# Fitting a nanobody to a surface both oily and charged

A surface that mixes hydrophobic side chains with charged ones poses a chemical problem: a binder must cover the oily parts without burying charges unpaired. Here that surface belongs to a phosphoribulokinase/uridine kinase domain-containing protein from Cytophagales, and the binder is a nanobody. All structures and binding outcomes below are computed predictions, not experimental findings.

Target: MLIGIGGVSRSGKSTLANLLVTHFRKTGKKAIIFHQDDFVFPETQIPKVRDKTDWESPASIDHQLLYELVKEFKDRFDVVIVDGLFAFYDENLNSLYDKRLFVKISRRSFYIRKVADRRWGYVPTWFVDHIWKSFLKYGNSKTIHGDYLTISGEDEFDMKKALKYLEG

Starting nanobody: EVQLVESGGGLVQTGDSLRLSCAASGSTFNIYLMAWFRQAPGKQRELVARVTRRGNIDYADFAKVRFTISRDTAKQTVYLQMSSLRPEDTAVYYCAVVAGRSLYWGQGTQVTVSS

Here is the predicted structure of the unmutated complex.
């Protein structure tokens, strides 16, 4: 089973992916996660927005590489999960998903979480705005081709709802 | 192209430790992921552990407590430190590397754990 997990930066999509992998492994299934953010082009090949590398655009991601890896690994595992802001952007990869989850948070929750996140140092307000706009254009649920389930990222994940969808 | 050289396998006793190494050479600049897989006789190849270029690590459940994956980015080498080895860990251990748009496999190194 190939599962895609989308949602804006800081929505908790990687946390949900880890919870699902833990669940499937505890039930005896072979499961793996591909985090889309691990499949970026070298920084010198990524477009800039103002004076910063545009890590939060679909052009930053080697979608063909991720697609080829998912194809190679999907028959070797019972469950393969891909999570990313642009998890559904590439139509070749999107056509392979058996199930799609979208982790939703409000714009306010995104801003609060992104400003509080000090792992990358200070992030200017214009770049936080850019991330949100890039999400709306390329990563929002409105851009998803195919069926998907929305899960709230505002609070603890509704794991029963998610598992019912994935297993039904 | 990437070439992989695995080492460190061998015959050990239950409870012993072993360290596997896999050195990548050639066009290693675009390595996105380095991993260890294993295959026991008559079984499918299974993930043991992987590390991504960004440092994200994932372990199979059987490996989480007893095994440690690490890498030396200067040497483009991935390691698997295996502790408290058991007979069920007996397998051929394969290094796998994603570089550029290709998945590369090593030739494998045999690990045999006796009682």
């Amino acid at each position: 089973m190939l599962i895609g997990i989308g949602g804006v930066s800081r929505s908790g999509k990687s946390t949900l992916a880890n919870l699902l992998v833990t669940h499937f492994r505890k039930t005896g299934k072979k499961a793996i996660i591909f985090h889309q953010d691990d499949f970026v082009f070298p920084e010198t090949q990524i477009p800039k927005v103002r004076d910063k590398t545009d890590w939060e655009s679909p052009a930053s991601i080697d979608h063909q590489l991720l697609y080829e890896l998912v194809k190679e690994f999907k028959d070797r595992f019972d469950v393969v999960i891909v999570d990313g802001l642009f998890a559904f952007y590439d139509e070749n990869l999107n056509s392979l998903y058996d199930k799609r989850l979208f982790v939703k948070i409000s714009r306010r929750s995104f801003y609060i979480r992104k400003v509080a996140d000090r792992r990358w140092g200070y992030v200017p307000t214009w770049f936080v705005d850019h991330i949100w706009k890039s999400f709306l254009k390329y990563g929002n649920s409105k851009t998803i081709h195919g069926d998907y389930l929305t899960i709230s990222g505002e609070d603890e994940f509704d794991m029963k709802k998610a598992l019912k969808y994935l297993e039904g | 192209e990437v070439q992989l050289v695995e080492s460190g396998g061998g015959l050990v006793q239950t409870g012993d430790s072993l360290r596997l190494s896999c050195a990548a050479s050639g066009s290693t600049f675009n390595i996105y992921l380095m991993a260890w897989f294993r295959q026991a006789p008559g079984k499918q190849r299974e993930l043991v552990a992987r590390v991504t270029r960004r440092g994200n690590i994932d372990y199979a459940d059987f490996a989480k407590v007893r095994f440690t994956i690490s890498r030396d980015t200067a040497k483009q080498t991935v390691y698997l430190q295996m502790s408290s080895l058991r007979p069920e860990d007996t397998a051929v251990y394969y290094c796998a590397v994603v570089a550029g748009r290709s998945l590369y496999w090593g030739q494998g190194t045999q690990v045999t754990v006796s009682s």

Numbering is sequential along each chain, not an antibody scheme. Mutations are always in the nanobody, whose binding loops are CDR1 to CDR3. Each candidate is built on, and compared with, the best design so far.

## 1. R101S

Problem: The starting design has no reliable pose, so CDR3's R101 has no known partner. If I introduce R101S, does predicted binding go down?

Solution: Yes, it drops. The pose stays unresolved, leaving no contacts to explain why.

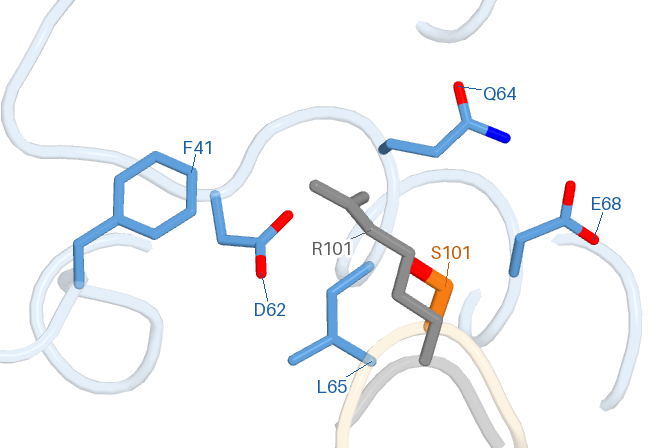
R101S near target F41, D62 and Q64, with old side chains gray, new ones orange and target residues blue. Dashes in these pictures mark polar contacts in a single prediction; the text counts only contacts that most of the models share.

## 2. R54L

Problem: CDR2's R54 likewise has no established contacts. Does R54L improve predicted binding, or is it a liability?

Solution: Neither; it's about neutral. The binder remains unplaced.

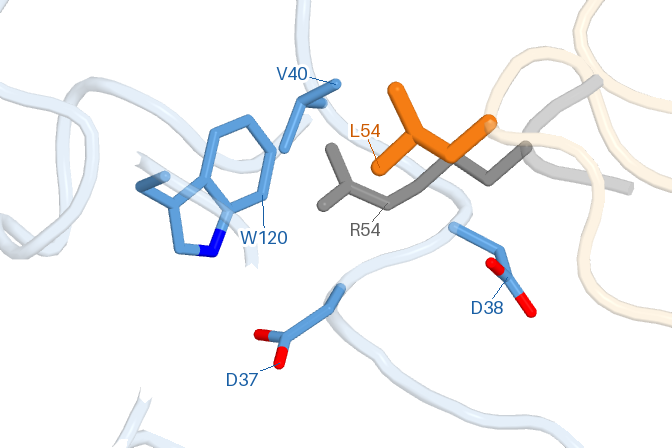
R54L near target D37, D38 and W120.

## 3. R54Y

Problem: Suppose someone swapped in R54Y, an aromatic ring at that position. Would that be a predicted upgrade?

Solution: No, a downgrade, and without a dependable pose the cause is unclear.

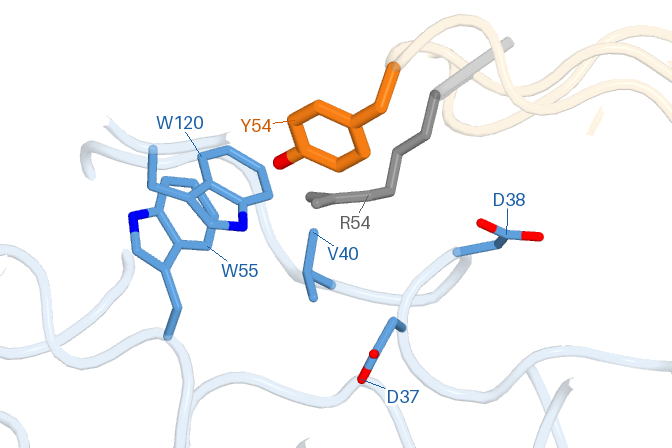
R54Y near target D37, D38 and W120.

## 4. N56R

Problem: CDR2's N56 has no defined partner either. Is predicted binding preserved in the N56R variant?

Solution: Preserved and improved, so N56R stays. A pose emerges, with R56 against target H35 and forming salt bridges to D37 and D38. A long, positive side chain plausibly anchors the loop at this acidic pair.

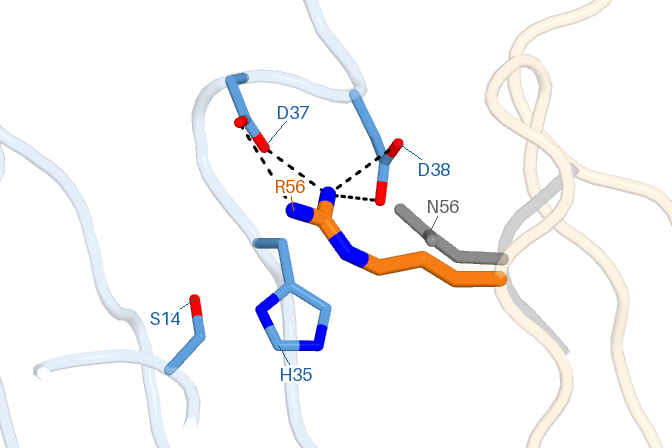
N56R near target H35, D37 and D38.

## 5. G100P

Problem: CDR3's G100 only grazes target L65. Assuming G100P were built, would it beat the best design so far?

Solution: Most likely, yes, and it is kept. P100 rests on target P42, while binder Y32 gains contacts with target V40 and D62. Binder T52 and R54 lose contacts with target D38, and R101 its salt bridge to target D62. Proline may compensate by stiffening the loop.

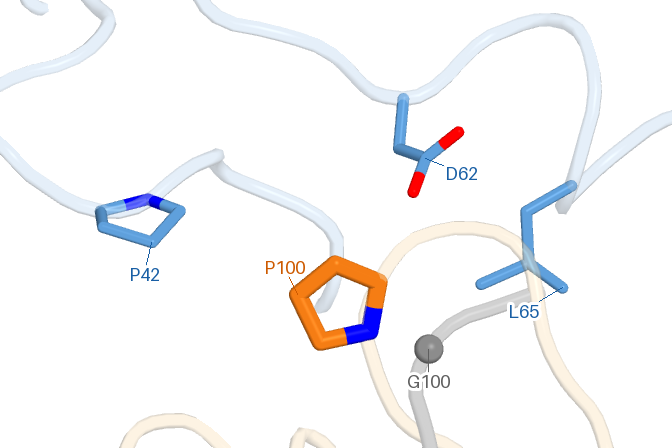
G100P near target P42, D62 and L65.

## 6. Y32H, L33I, S102I

Problem: In CDR1, Y32 lies against target F39, V40, D62 and L65, hydrogen-bonding to D62, and L33 meets F39. CDR3's S102 skims target L65. Would dropping Y32H, L33I and S102I from the panel mean missing a better binder?

Solution: No, drop them; predicted binding declines. H32 keeps target F39 and hydrogen-bonds to D38's backbone, but loses the rest. The isoleucines add no contacts. The smaller ring's reduced coverage may be responsible, though it isn't tested alone.

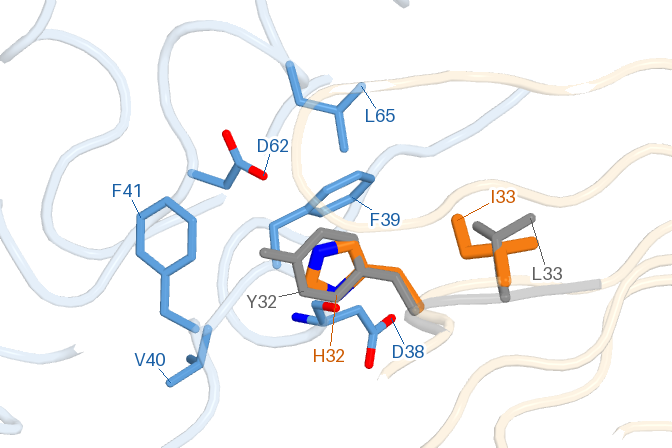
Y32H and L33I near target D38, F39, V40 and D62.

## 7. L33M, R54L

Problem: L33 rests on target F39, while R54 hardly reaches target D37, D38 and W120. If I introduce L33M and R54L, does predicted binding go down?

Solution: No, it rises sharply, and both are carried forward. M33 reaches target F73. L54 nestles against target D37 and D38, its backbone hydrogen-bonding to D38. Binder T52 regains its bond to target D38, and R53 switches its hydrogen bond from target V40's backbone to D37's.

Flexible methionine may suit the aromatic patch while leucine lets CDR2 settle. R54L alone was neutral before a pose existed, so the credit can't be divided.

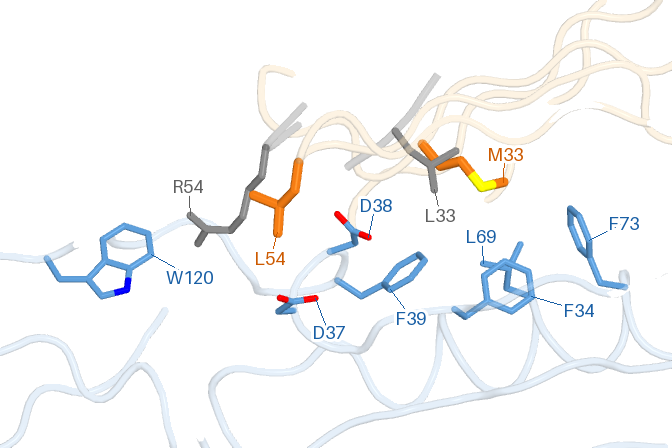
R54L and L33M near target D37, D38, F39 and F73.

## 8. Y32R, R53F, R101S

Problem: Y32 covers target F39, V40, D62 and L65, and CDR2's R53 bonds to target D37's backbone. R101 lies on target F41, its own backbone bonding to D62. Do Y32R, R53F and R101S improve predicted binding, or are they a liability?

Solution: A large liability. R32 keeps target F39 and bonds to the D38 and V40 backbones, but F53 and S101 make only glancing contact. Losing both hydrogen bonds to target D62 may contribute.

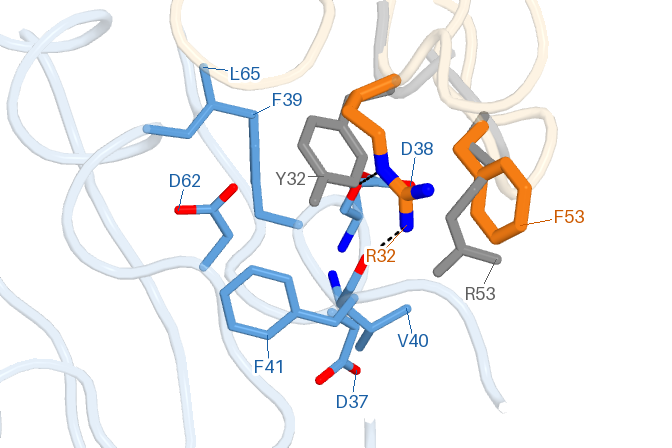
Y32R and R53F near target D38, F39, V40 and D62.

## 9. Y32R, R53F, V98G

Problem: Y32 and R53 start with those same contacts, and CDR3's V98 sits against target L65 and L69. Suppose someone swapped in Y32R, R53F and V98G. Would that be a predicted upgrade?

Solution: Yes, and all three stay. R32 lies along target F39, V40 and L65, bonding to V40's backbone, while F53 and G98 make little contact. Binder M33 gains target L69, framework L47 gains target F73, and binder D58 gains target I32.

Removing valine may make room for closer seating. Candidate 8 shares two of these mutations, so the difference lies in V98G, retaining R101, or both.

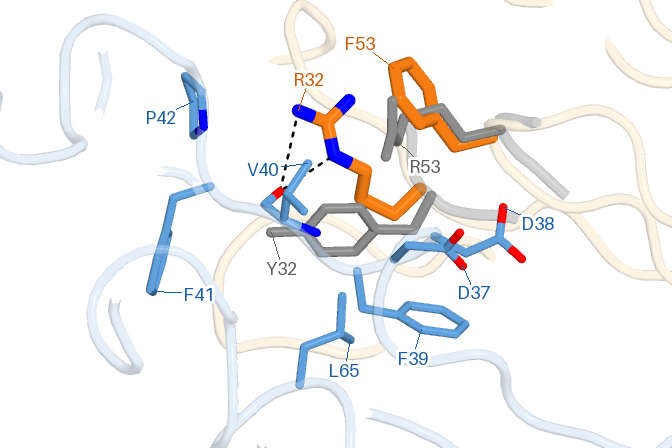
Y32R and R53F near target F39, V40 and L65.

## 10. R101S

Problem: R101 now contacts target F41 and Q64, with its backbone bonded to D62. Is predicted binding preserved with R101S?

Solution: No, it's greatly reduced, and the pose becomes uncertain. Arginine's long side chain probably helps hold CDR3 in this setting.

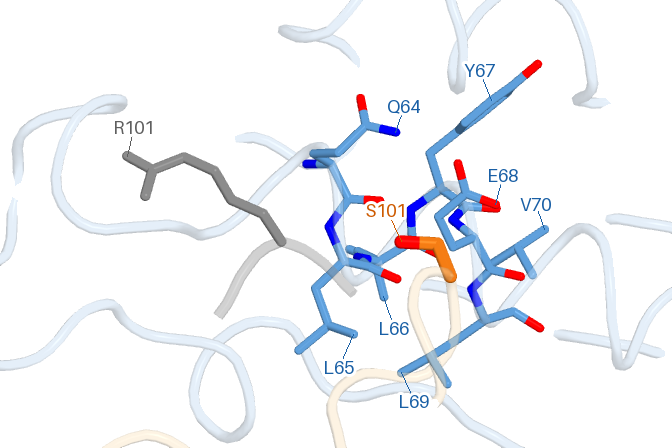
R101S laid onto the earlier pose, near target Q64, L65 and E68.

## 11. S102R

Problem: S102 just brushes target L65. Assuming S102R were built, would it beat the best design so far?

Solution: Probably not; they'd be even. R102 also merely brushes target L65, with no salt bridge to show for its charge.

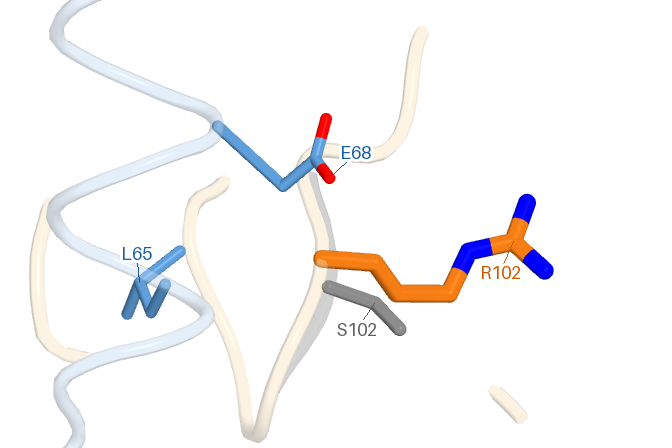
S102R near target L65 and E68.

## 12. R101S, S102R

Problem: R101 holds target F41, Q64 and D62, while S102 skims L65. I'm tempted to drop R101S plus S102R. Would that mean missing a better binder?

Solution: No, it's predicted to bind about the same, so neither is kept. S101 retains target Q64 and the backbone bond to D62, R102 grazes target L65 and E68, and framework F37 gains target R76. S102R thus offsets the cost of R101S, perhaps by keeping a positive charge near the target's acids.

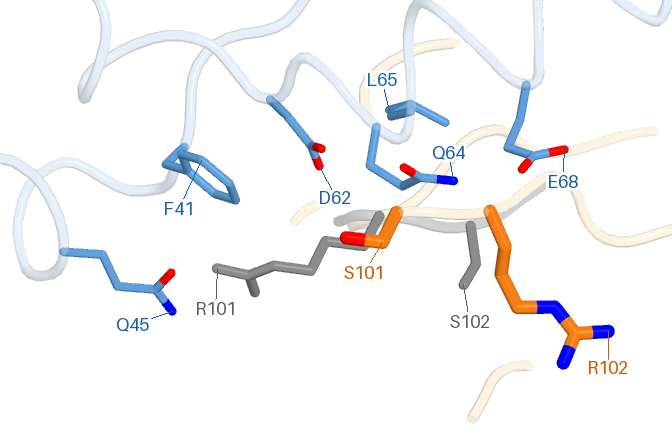
R101S and S102R near target F41, D62, Q64 and E68.

## 13. A99G

Problem: CDR3's A99 lightly touches target D62 and L65. If I introduce A99G, does predicted binding go down?

Solution: Yes, steeply. G99 still skims target L65, but binder R101 loses target F41. Glycine may loosen a loop that alanine keeps in shape.

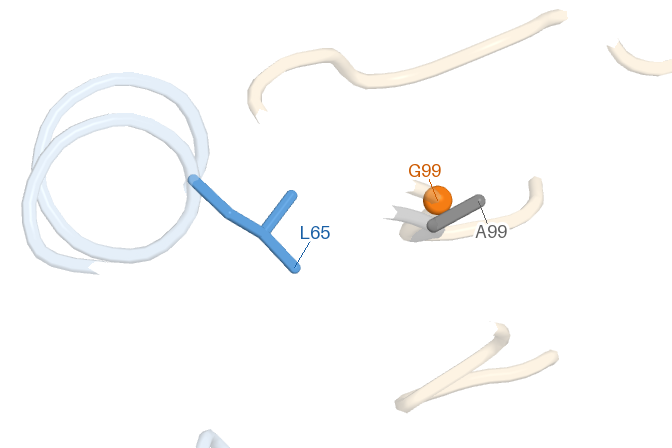
A99G near target L65.

## 14. A99G, R101S

Problem: A99 skims target D62 and L65, and R101 engages F41, Q64 and D62. Does A99G with R101S improve predicted binding, or is it a liability?

Solution: A severe liability, like each alone. G99 only grazes target L65, and S101 only E68. Framework R45 also comes close to target R76, probably adding repulsion.

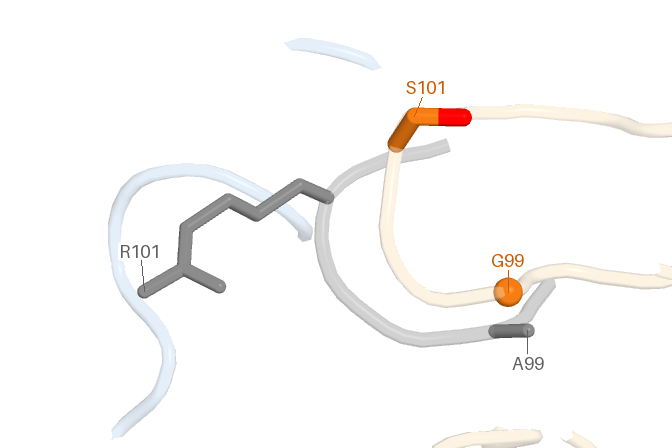
R101S and A99G, with the old binder laid onto the new pose and no target residue close enough to draw.

## 15. T28I, A99G, R101S

Problem: CDR1's T28 has no lasting target contact, while A99 and R101 sit by target D62. Would T28I, A99G and R101S together be a predicted upgrade?

Solution: No, a major downgrade. I28 finds no partner, and G99 and S101 scarcely meet target L65. Framework F37 gains target R76, apparently too little to offset the lost CDR3 contacts.

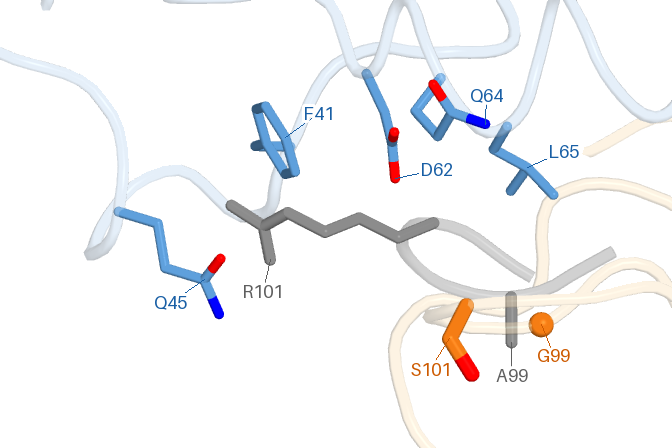
R101S and A99G near target F41, D62, Q64 and L65.

## 16. N30Y

Problem: CDR1's N30 rests against target P42. Is predicted binding preserved with N30Y?

Solution: No, it's much reduced, and no trustworthy pose remains. Tyrosine may be too bulky here.

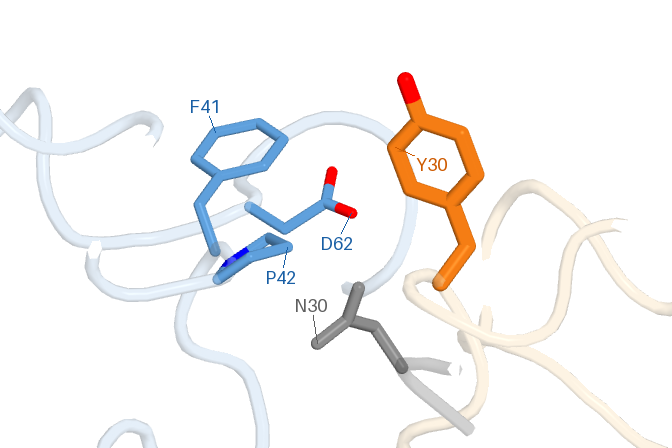
N30Y laid onto the earlier pose, near target F41, P42 and D62.

## 17. T52H, S102L

Problem: CDR2's T52 touches and hydrogen-bonds to target D38, while S102 skims target L65. Would T52H with S102L beat the best design so far?

Solution: Probably not; it would fall far short, with no settled pose. Histidine may not fit where threonine's hydroxyl meets the acid, though S102L could contribute.

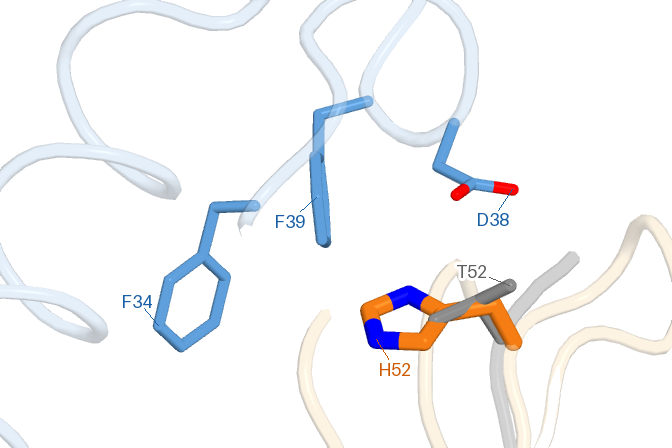
T52H laid onto the earlier pose, near target F34, D38 and F39.

## 18. N30V, M33W

Problem: N30 meets target P42, and M33 lies against target L69 and F73. Would dropping N30V plus M33W mean missing a better binder?

Solution: No, drop it; predicted binding collapses, along with confidence in the pose. Tryptophan may crowd the patch, or position 30 may need asparagine's polarity, which would also fit N30Y.

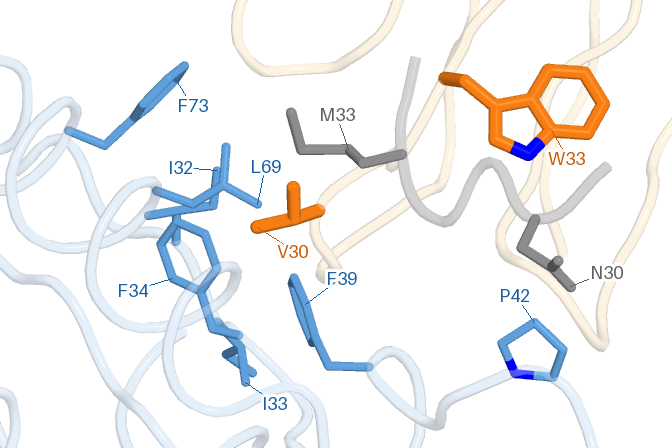
M33W and N30V near target F39, P42, L69 and F73.

## What this target wants

Candidate 9 is the best overall, predicted to bind far better than the start and with a confident interface. It carries Y32R, L33M, R53F, R54L, N56R, V98G and G100P.

Final nanobody: EVQLVESGGGLVQTGDSLRLSCAASGSTFNIRMMAWFRQAPGKQRELVARVTFLGRIDYADFAKVRFTISRDTAKQTVYLQMSSLRPEDTAVYYCAVGAPRSLYWGQGTQVTVSS

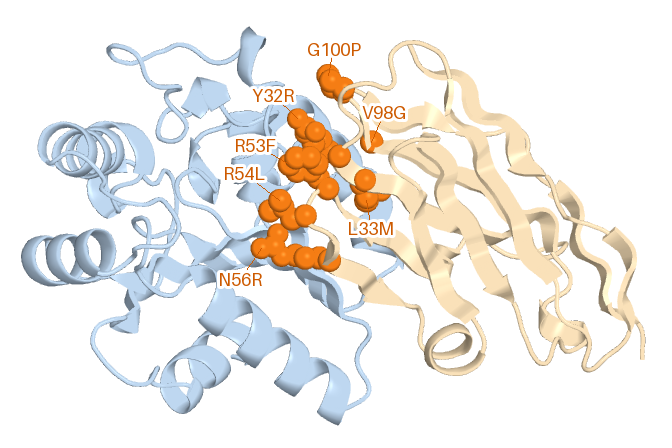
The final complex, target pale blue and binder pale orange, with mutated side chains as orange spheres.

At target D37 and D38, the predictions favor a CDR2 that combines a positive R56, a small hydrogen-bonding T52 and a snug L54. Nearby, binder D58 pairs with target R25, and binder R50 bonds to target I33's backbone.

Across the oily patch, they favor long, flexible side chains: binder R32 along target F39, V40 and L65, and binder M33 on target L69 and F73. Framework F37 and L47 add hydrophobic cover on target F73, while binder L103 and W105 rest on target E72.

In CDR3, they favor A99 and P100, probably for loop shape, and arginine at 101 beside target F41, D62 and Q64, although arginine at 102 can stand in.

They disfavor glycine at 99, tyrosine at 30, and serine at 101 without that neighboring arginine. Larger rings at 33 and 52 also look risky, though each appears only alongside another mutation.